Researcher: A lone proline sits in this site, where a strand gives way to a helix. The target is a RelE/StbE family addiction module toxin from Methylococcaceae, and the binder is a nanobody.

Target: MTYRLKFLPSAKKEREKLDNSVKAQFKTKLEKCLENPHSPANKLRDFDSAYKIKLRLSGYRLVYEVDDQDIIVFVIAVGKRENNVV

Starting nanobody: QVQLQESGGGLVQAGGSLRLSCAVSGSTSNISSMDWYRQAPGKQRELVASLLSPRRTEYADSVKGRFTITRDNAKNTVYLQMNSLKPEDTAVYYCHADSDLSALDGNYEEYWGQGTQVTVSS

Modelled complex:
């Protein structure tokens, strides 16, 4: 089952500021995520269905929420971990 | 080829209500979100409300609890119900749509209406 991907307006703006290399790395991880977005190891504590994707070498982090009713993954934040992206 | 046409703007006293309409026509199958923006004189255009899916809406903090975005699929029309209006809500309101070409690549087409003036007098 493949989820559709949507960015919240603020997250879309954050993504557009990224270098193309960082965008490509997130694309690869999001492609896998859309096939199985529920990853217990990446689940954010204290949130119902929020998860993170980290790019270890560059220090970037992406936060997404999963809507199982509409089968959508919503990207809610993108940025460097030092900037306290959720 | 998406066309957006706003209506319903006007002059209203503070505390009053207006409902804006955005008629949507053209090739609408790829629309990923429908939004309302506003622009006051001398300010940047700002997002007011987004309809991201049938169950997900987002609002600017300044309008939360007062404004509601909805869609009537049968009429291909998006609405912005504006209650408890304040003078600071005075702006041109724009309907906006993203047509999703590839979200993974950040590839969208944006469509804008021509805008409708809302003036809130004290």
């Amino acid at each position: 089952m493949t989820y559709r991907l949507k960015f919240l307006p603020s997250a879309k703006k954050e993504r557009e500021k990224l270098d193309n290399s960082v965008k490509a790395q997130f694309k690869t991880k999001l492609e896998k995520c859309l096939e199985n977005p529920h990853s217990p190891a990446n689940k954010l504590r204290d949130f119902d269905s929020a998860y993170k994707i980290k790019l270890r070498l560059s220090g970037y982090r992406l936060v997404y929420e999963v809507d199982d009713q509409d089968i959508i993954v919503f990207v809610i934040a993108v940025g460097k971990r030092e900037n306290n992206v959720v | 080829q998406v066309q957006l046409q706003e209506s319903g703007g006007g002059l209203v006293q503070a505390g009053g209500s207006l409902r804006l309409s955005c008629a949507v026509s053209g090739s609408t199958s790829n629309i990923s979100s429908m939004d309302w923006y506003r622009q006051a004189p001398g300010k940047q255009r700002e997002l007011v409300a987004s309809l991201l899916s049938p169950r997900r809406t987002e609002y600017a903090d300044s309008v939360k609890g007062r404004f509601t975005i909805t869609r009537d699929n049968a009429k291909n029309t998006v609405y912005l119900q504006m209650n408890s209006l304040k003078p600071e809500d005075t702006a041109v309101y724009y309907c906006h749509a993203d047509s999703d070409l590839s979200a993974l690549d950040g590839n969208y087409e944006e469509y804008w209406g021509q805008g409708t003036q809302v003036t809130v007098s004290s």

Modeller: The structures and binding outcomes are all computed, not measured. Numbering runs sequentially along each chain, without an antibody scheme. Each round modifies the baseline, the best design so far.

Researcher: Where does Ser32 to Trp in CDR1, with Ser50 to Gly in CDR2, stand against the start?

Modeller: Far behind in predicted binding. Trp32 leans on target Arg4 but loses serine's backbone hydrogen bond to target Lys6, and binder Leu52 loses its own. Gly50 gives up a faint contact with target Pro9. Either substitution could be responsible.

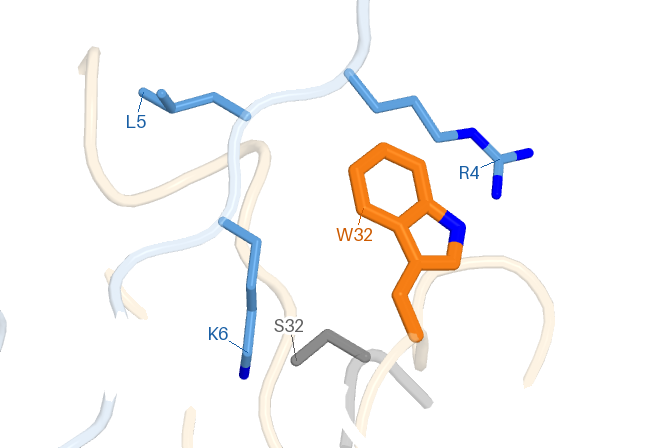
Ser32 to Trp near target Arg4, Leu5 and Lys6, with the old side chain gray, the new one orange and target residues blue. These views use one predicted model apiece and draw its polar contacts as dashes; only those that persist from model to model count as bonds in the text.

Researcher: Do Ser50 to Tyr and Arg56 to Tyr, in CDR2, leave binding unchanged?

Modeller: No, predicted binding falls sharply, and no reliable complex emerges. Tyrosine cannot replace Arg56's salt bridge to target Glu65, and may be too bulky at 50.

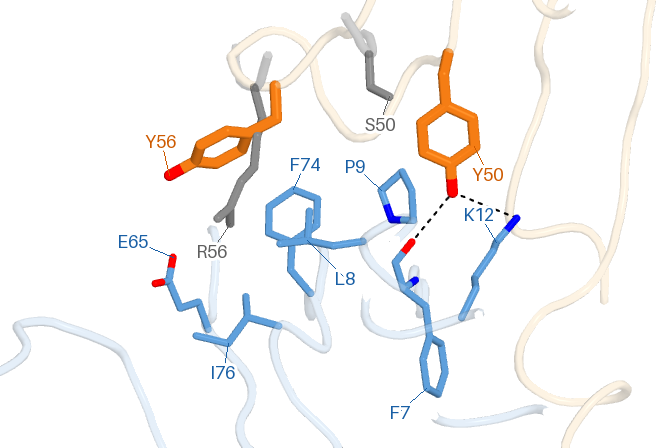
Ser50 to Tyr and Arg56 to Tyr near target Pro9, Glu65 and Phe74.

Researcher: A colleague expects weaker binding from Leu52 to Met in CDR2 with Ala103 to Tyr in CDR3. Is that so?

Modeller: Yes, it is predicted to be weaker. Met52 adds target Pro9 and Phe74, while Tyr103 trades target Leu5 for Phe7, Lys12 and Arg15. Binder residues 104, 105 and 108 each lose a contact, so the larger side chains may displace their neighbours.

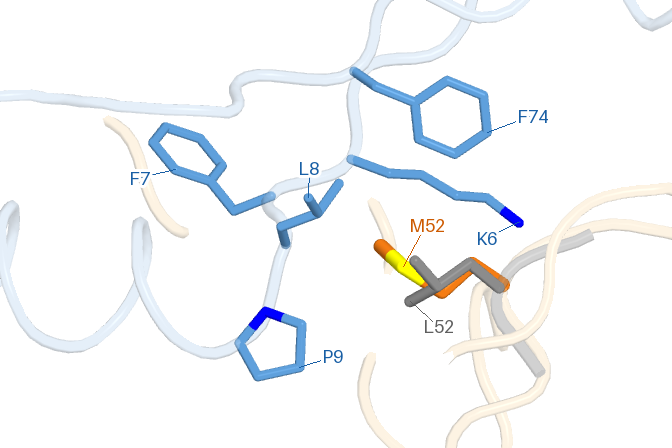
Leu52 to Met near target Leu8, Pro9 and Phe74.

Researcher: Where does Asn107 to Leu, in CDR3, stand?

Modeller: Ahead in predicted binding, so it enters the baseline. Neither residue touches the target consistently, which leaves the gain unexplained.

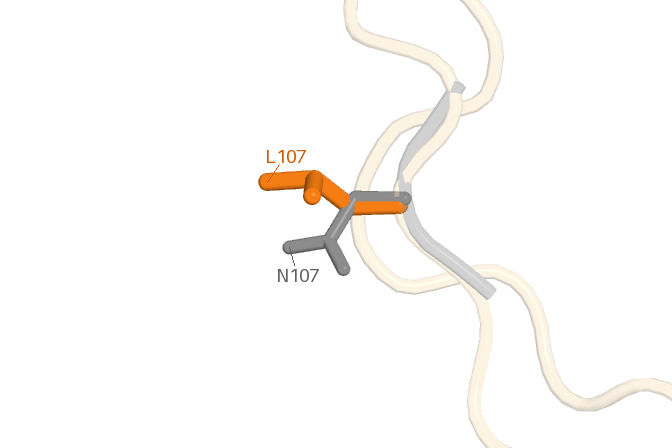
Asn107 to Leu, with no target residue close enough to draw.

Researcher: Is binding unchanged by Ser53 to Lys and Pro54 to His, in CDR2?

Modeller: No, it is predicted to drop steeply, with the binder's placement uncertain. The original pair lies lightly against the target around Asp70. Larger residues may not fit, or the turn may need proline's rigidity.

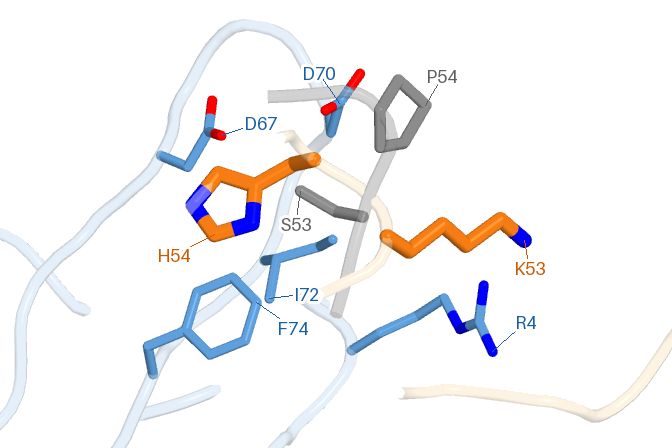
Ser53 to Lys and Pro54 to His near target Asp67, Asp70 and Ile72.

Researcher: Should I expect poorer binding from Leu52 to Tyr with Leu104 to Ser in CDR3?

Modeller: Yes, far poorer by prediction, again without a dependable pose. Leu52 covers target Leu8 and Pro9, while Leu104 nestles among target Leu5, Lys27, Leu30, Glu31 and Leu34. Both hydrophobic contacts are altered at once.

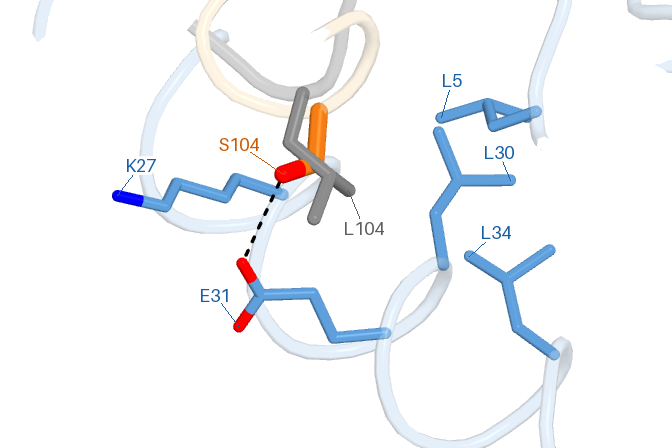
Leu104 to Ser near target Leu5, Leu30 and Leu34.

Researcher: How does Ala103 to Asp with Gly106 to Ala, in CDR3, compare?

Modeller: Far behind in modelled binding. Ala103's contact with target Leu5 disappears, neither new residue engages, and binder Leu104 slips from target Glu31 and Leu34. A charge beside leucine, or lost glycine flexibility, may reshape the loop.

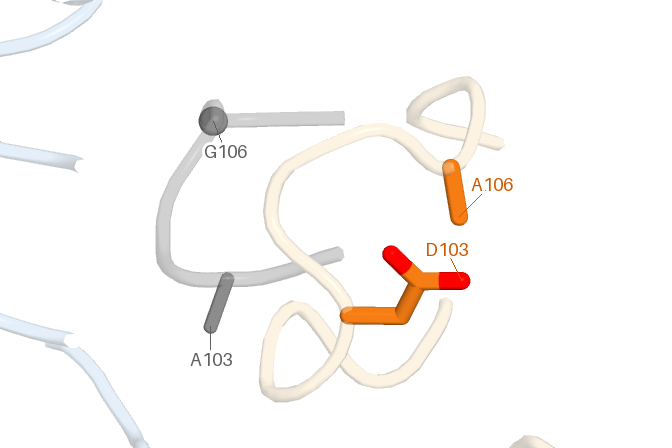
Ala103 to Asp and Gly106 to Ala, with the old binder laid onto the new pose and no target residue close enough to draw.

Researcher: Do Asp98 to Thr and Ser99 to Gln, in CDR3, leave binding as it is?

Modeller: No, predicted binding rises, and both are kept. Asp98's salt bridge to target Lys12 dwindles to a light touch, and position 99 has no lasting contact either way. The contacts don't explain the gain.

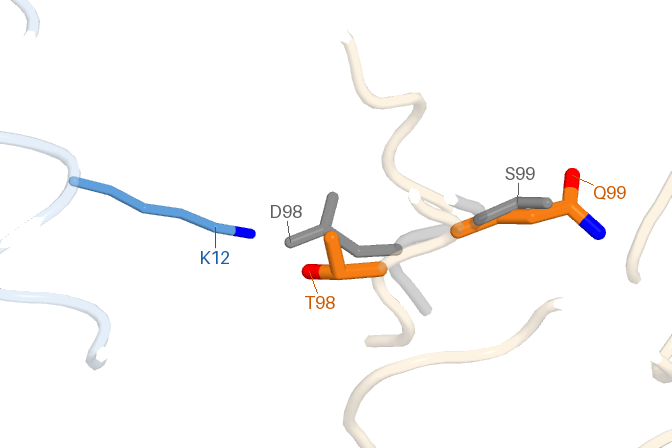
Asp98 to Thr and Ser99 to Gln near target Lys12.

Researcher: My colleague thinks Leu52 to Arg weakens binding. Does it?

Modeller: Yes, in the prediction. Arg52 keeps the backbone bond to target Lys6 but leaves Leu8 for Pro9 and Phe74. Binder Leu47 and Glu58 lose their contacts too. A long, charged side chain probably suits this nonpolar patch poorly.

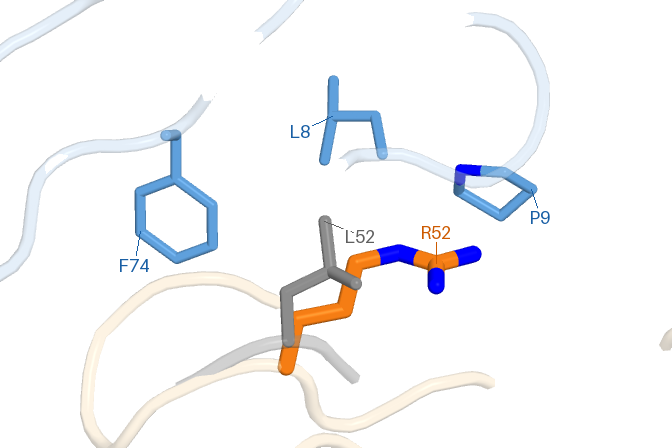
Leu52 to Arg near target Leu8, Pro9 and Phe74.

Researcher: Where does Leu52 to His with Ser53 to Asn land?

Modeller: Far behind in predicted binding. His52 touches target Pro9 but loses Leu8 and the backbone bond to Lys6, while Asn53 settles against target Phe74. Binder Leu47 and Glu58 disengage again, suggesting that CDR2 shifts.

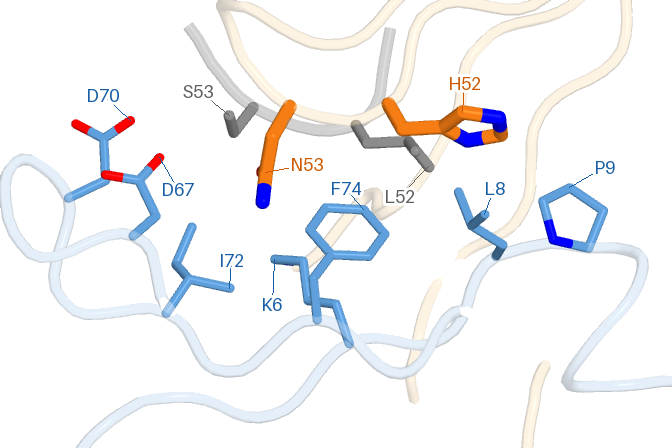
Leu52 to His and Ser53 to Asn near target Lys6, Pro9 and Phe74.

Researcher: Does Leu104 to Phe preserve binding?

Modeller: No, computed binding falls a long way. Phenylalanine reaches the same target residues, so the contacts hardly account for it. Its rigid ring may fit the pocket less well.

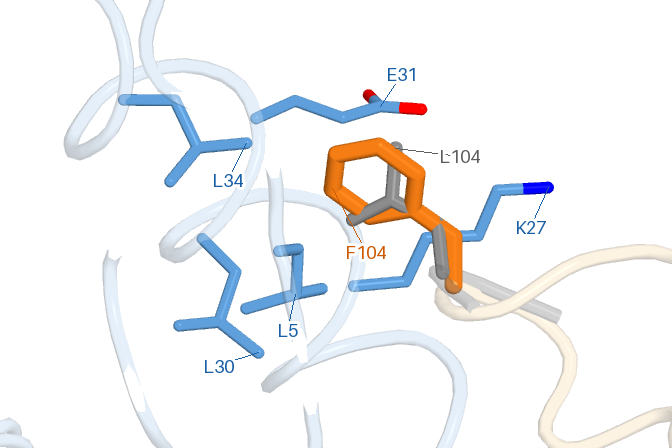
Leu104 to Phe among target Leu5, Lys27, Leu30, Glu31 and Leu34.

Researcher: Is Leu104 to Asn a weaker binder than the baseline?

Modeller: Yes, much weaker by prediction. Asparagine hydrogen-bonds to the backbone of target Lys27 and to Arg15, but stops packing against Glu31 and Leu34. Polar bonds apparently cannot replace leucine's hydrophobic fit.

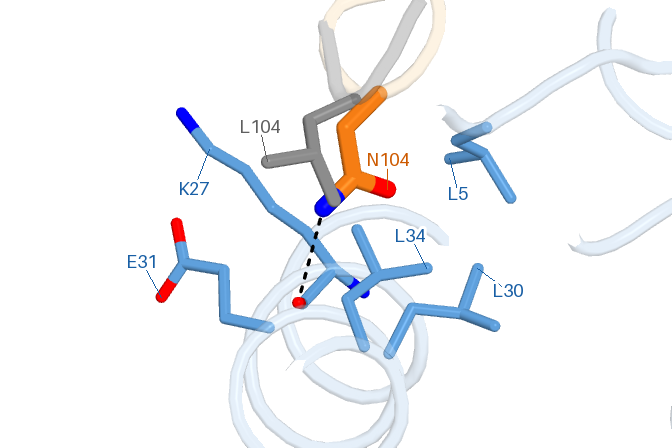
Leu104 to Asn near target Lys27, Leu30 and Leu34.

Researcher: Where does Leu52 to Tyr stand alone?

Modeller: Far behind in predicted binding, even with Leu104 present. Tyrosine retains target Lys6 and Leu8 and adds Phe74, but binder Leu47, Glu58 and Leu104 each lose a contact. The ring may nudge the whole binder aside.

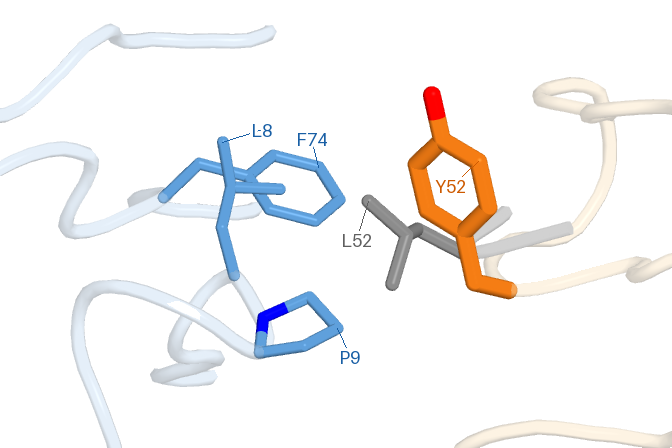
Leu52 to Tyr near target Leu8, Pro9 and Phe74.

Researcher: Do Ser32 to Asp and, in CDR3, Asp100 to Glu leave binding unchanged?

Modeller: No, predicted binding improves, and both join the baseline. Asp32 keeps the backbone bond to target Lys6 and pairs with Lys12, while position 100 switches its salt bridge from Lys12 to Arg4. Binder Ile31 gains a backbone bond to Arg4, though Leu104 loses target Leu34. Giving both positive charges a partner plausibly helps, but the credit is shared.

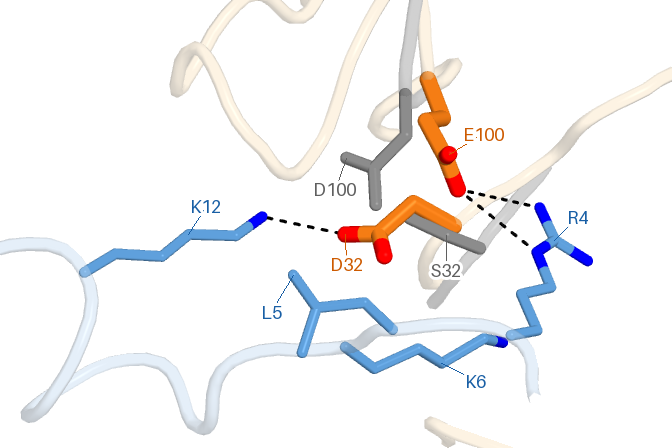
Ser32 to Asp and Asp100 to Glu near target Arg4, Lys6 and Lys12.

Researcher: My colleague expects a loss from Ile31 to Gly in CDR1 with Gly106 to Glu. Do you?

Modeller: Yes, the predicted loss is large. Glu106 gains a salt bridge to target Lys23, but position 31's backbone bond moves from target Arg4 to Lys6. Binder Asp32 loses both partners, suggesting that CDR1 slides along the strand.

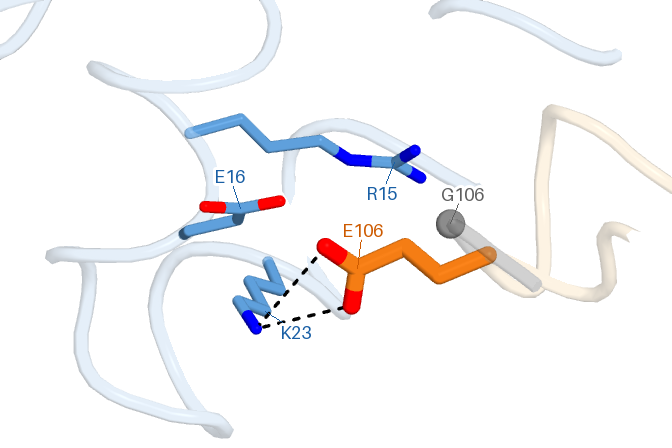
Gly106 to Glu near target Arg15, Glu16 and Lys23.

Researcher: How does Ala103 to Ile with Leu104 to Thr rank?

Modeller: Far behind in expected binding. Ile103 stays on target Leu5. Thr104 hydrogen-bonds to target Glu31 but abandons Leu5 and Leu30, probably being too short and polar. Binder Ile31 and Glu100 also release target Arg4.

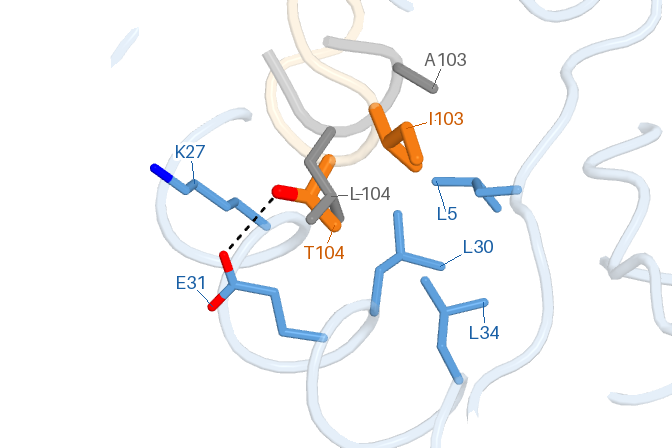
Ala103 to Ile and Leu104 to Thr near target Leu5, Leu30 and Glu31.

Researcher: Is binding the same with Ile31 to Glu and Leu52 to Ile?

Modeller: No, it is predicted to fall. Glu31 forms a salt bridge with target Arg4 but moves its backbone bond to Lys6, and binder Asp32 again loses both partners. Ile52 packs more widely yet drops its backbone bond to Lys6. The new contacts seem not to repay those losses.

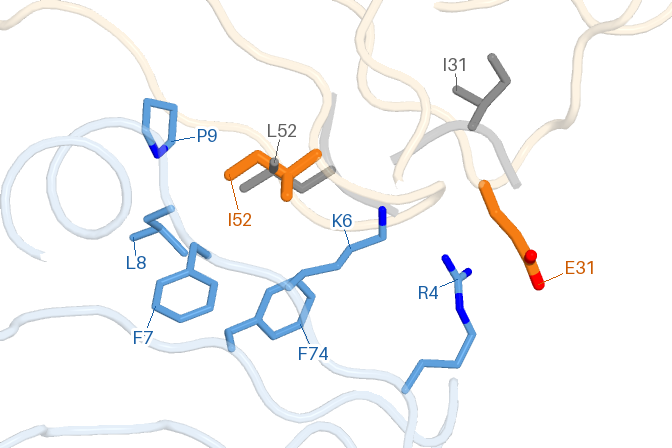
Ile31 to Glu and Leu52 to Ile near target Arg4, Lys6 and Leu8.

Researcher: Does Arg56 to Lys bind more poorly, as my colleague suspects?

Modeller: No, predicted binding is comparable, and the baseline keeps arginine. Lysine loses target Leu8 but preserves the Glu65 salt bridge and Phe74 contact, so a long, positive side chain seems sufficient.

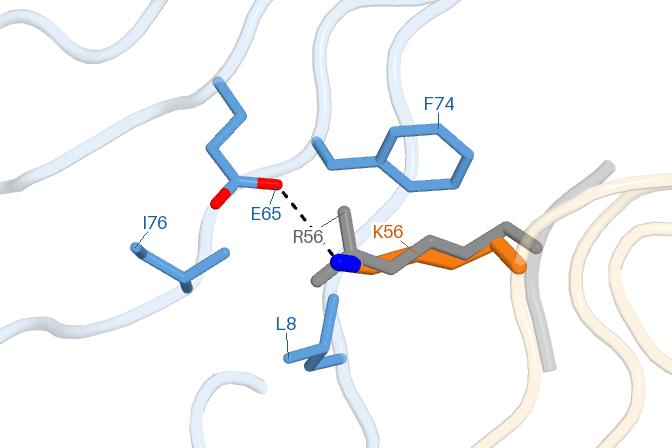
Arg56 to Lys near target Leu8, Glu65 and Phe74.

Researcher: Where does Asp32 to Glu with Ala103 to Val stand?

Modeller: Far behind in predicted binding. Glu32 leaves target Lys12 for salt bridges with Arg4 and Lys6, while binder Glu100 swings to Lys12 and Ile31 loses Arg4. Val103 adds target Phe7 to its Leu5 contact. Either the rearranged charges or the extra bulk could be responsible.

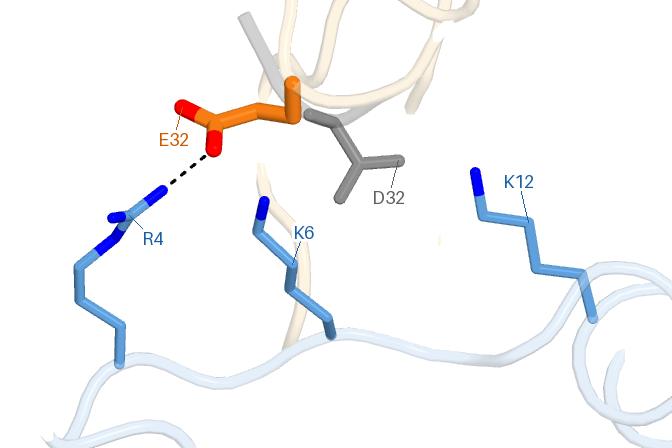
Asp32 to Glu near target Arg4, Lys6 and Lys12.

Researcher: Which design is best overall?

Modeller: The one carrying Ser32 to Asp, Asp98 to Thr, Ser99 to Gln, Asp100 to Glu and Asn107 to Leu. It is predicted to bind far better than the start, with a confidently modelled interface.

Final nanobody: QVQLQESGGGLVQAGGSLRLSCAVSGSTSNIDSMDWYRQAPGKQRELVASLLSPRRTEYADSVKGRFTITRDNAKNTVYLQMNSLKPEDTAVYYCHATQELSALDGLYEEYWGQGTQVTVSS

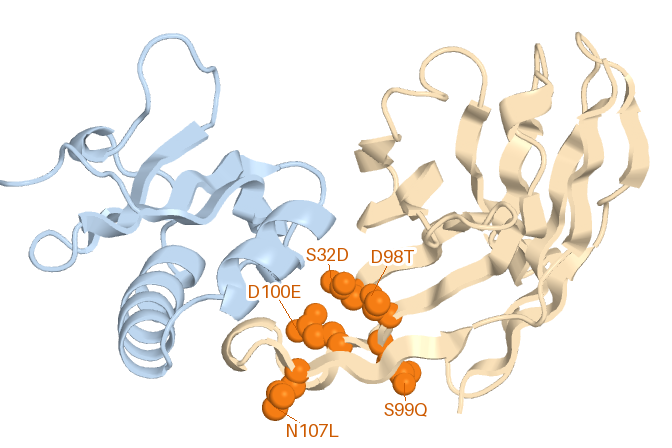
The final complex, with the target pale blue, the binder pale orange and side chains that differ from the start as orange spheres.

Researcher: What does this target want from a binder?

Modeller: The predictions favor leucine at binder position 104, against target Leu5 and Leu30, and at 52, against target Leu8 and Phe74. They favor backbone bonds from binder residues 31, 32 and 52 to the strand bearing target Arg4 and Lys6.

Around these, the best design matches charges: binder Asp32 with target Lys12, Glu100 with Arg4, Asp105 with Lys27, Arg55 with Asp70, and Arg56, for which lysine also serves, with Glu65. Leu107 and the Thr98 and Gln99 pair are favored for reasons the contacts don't reveal.

Avoid aromatic or polar replacements for the leucines at 52 and 104. Small residues at 50, 53, 103 and 106 look safer, though those positions change only in paired substitutions. Be wary of any new contact that costs the backbone bonds along the target's strand.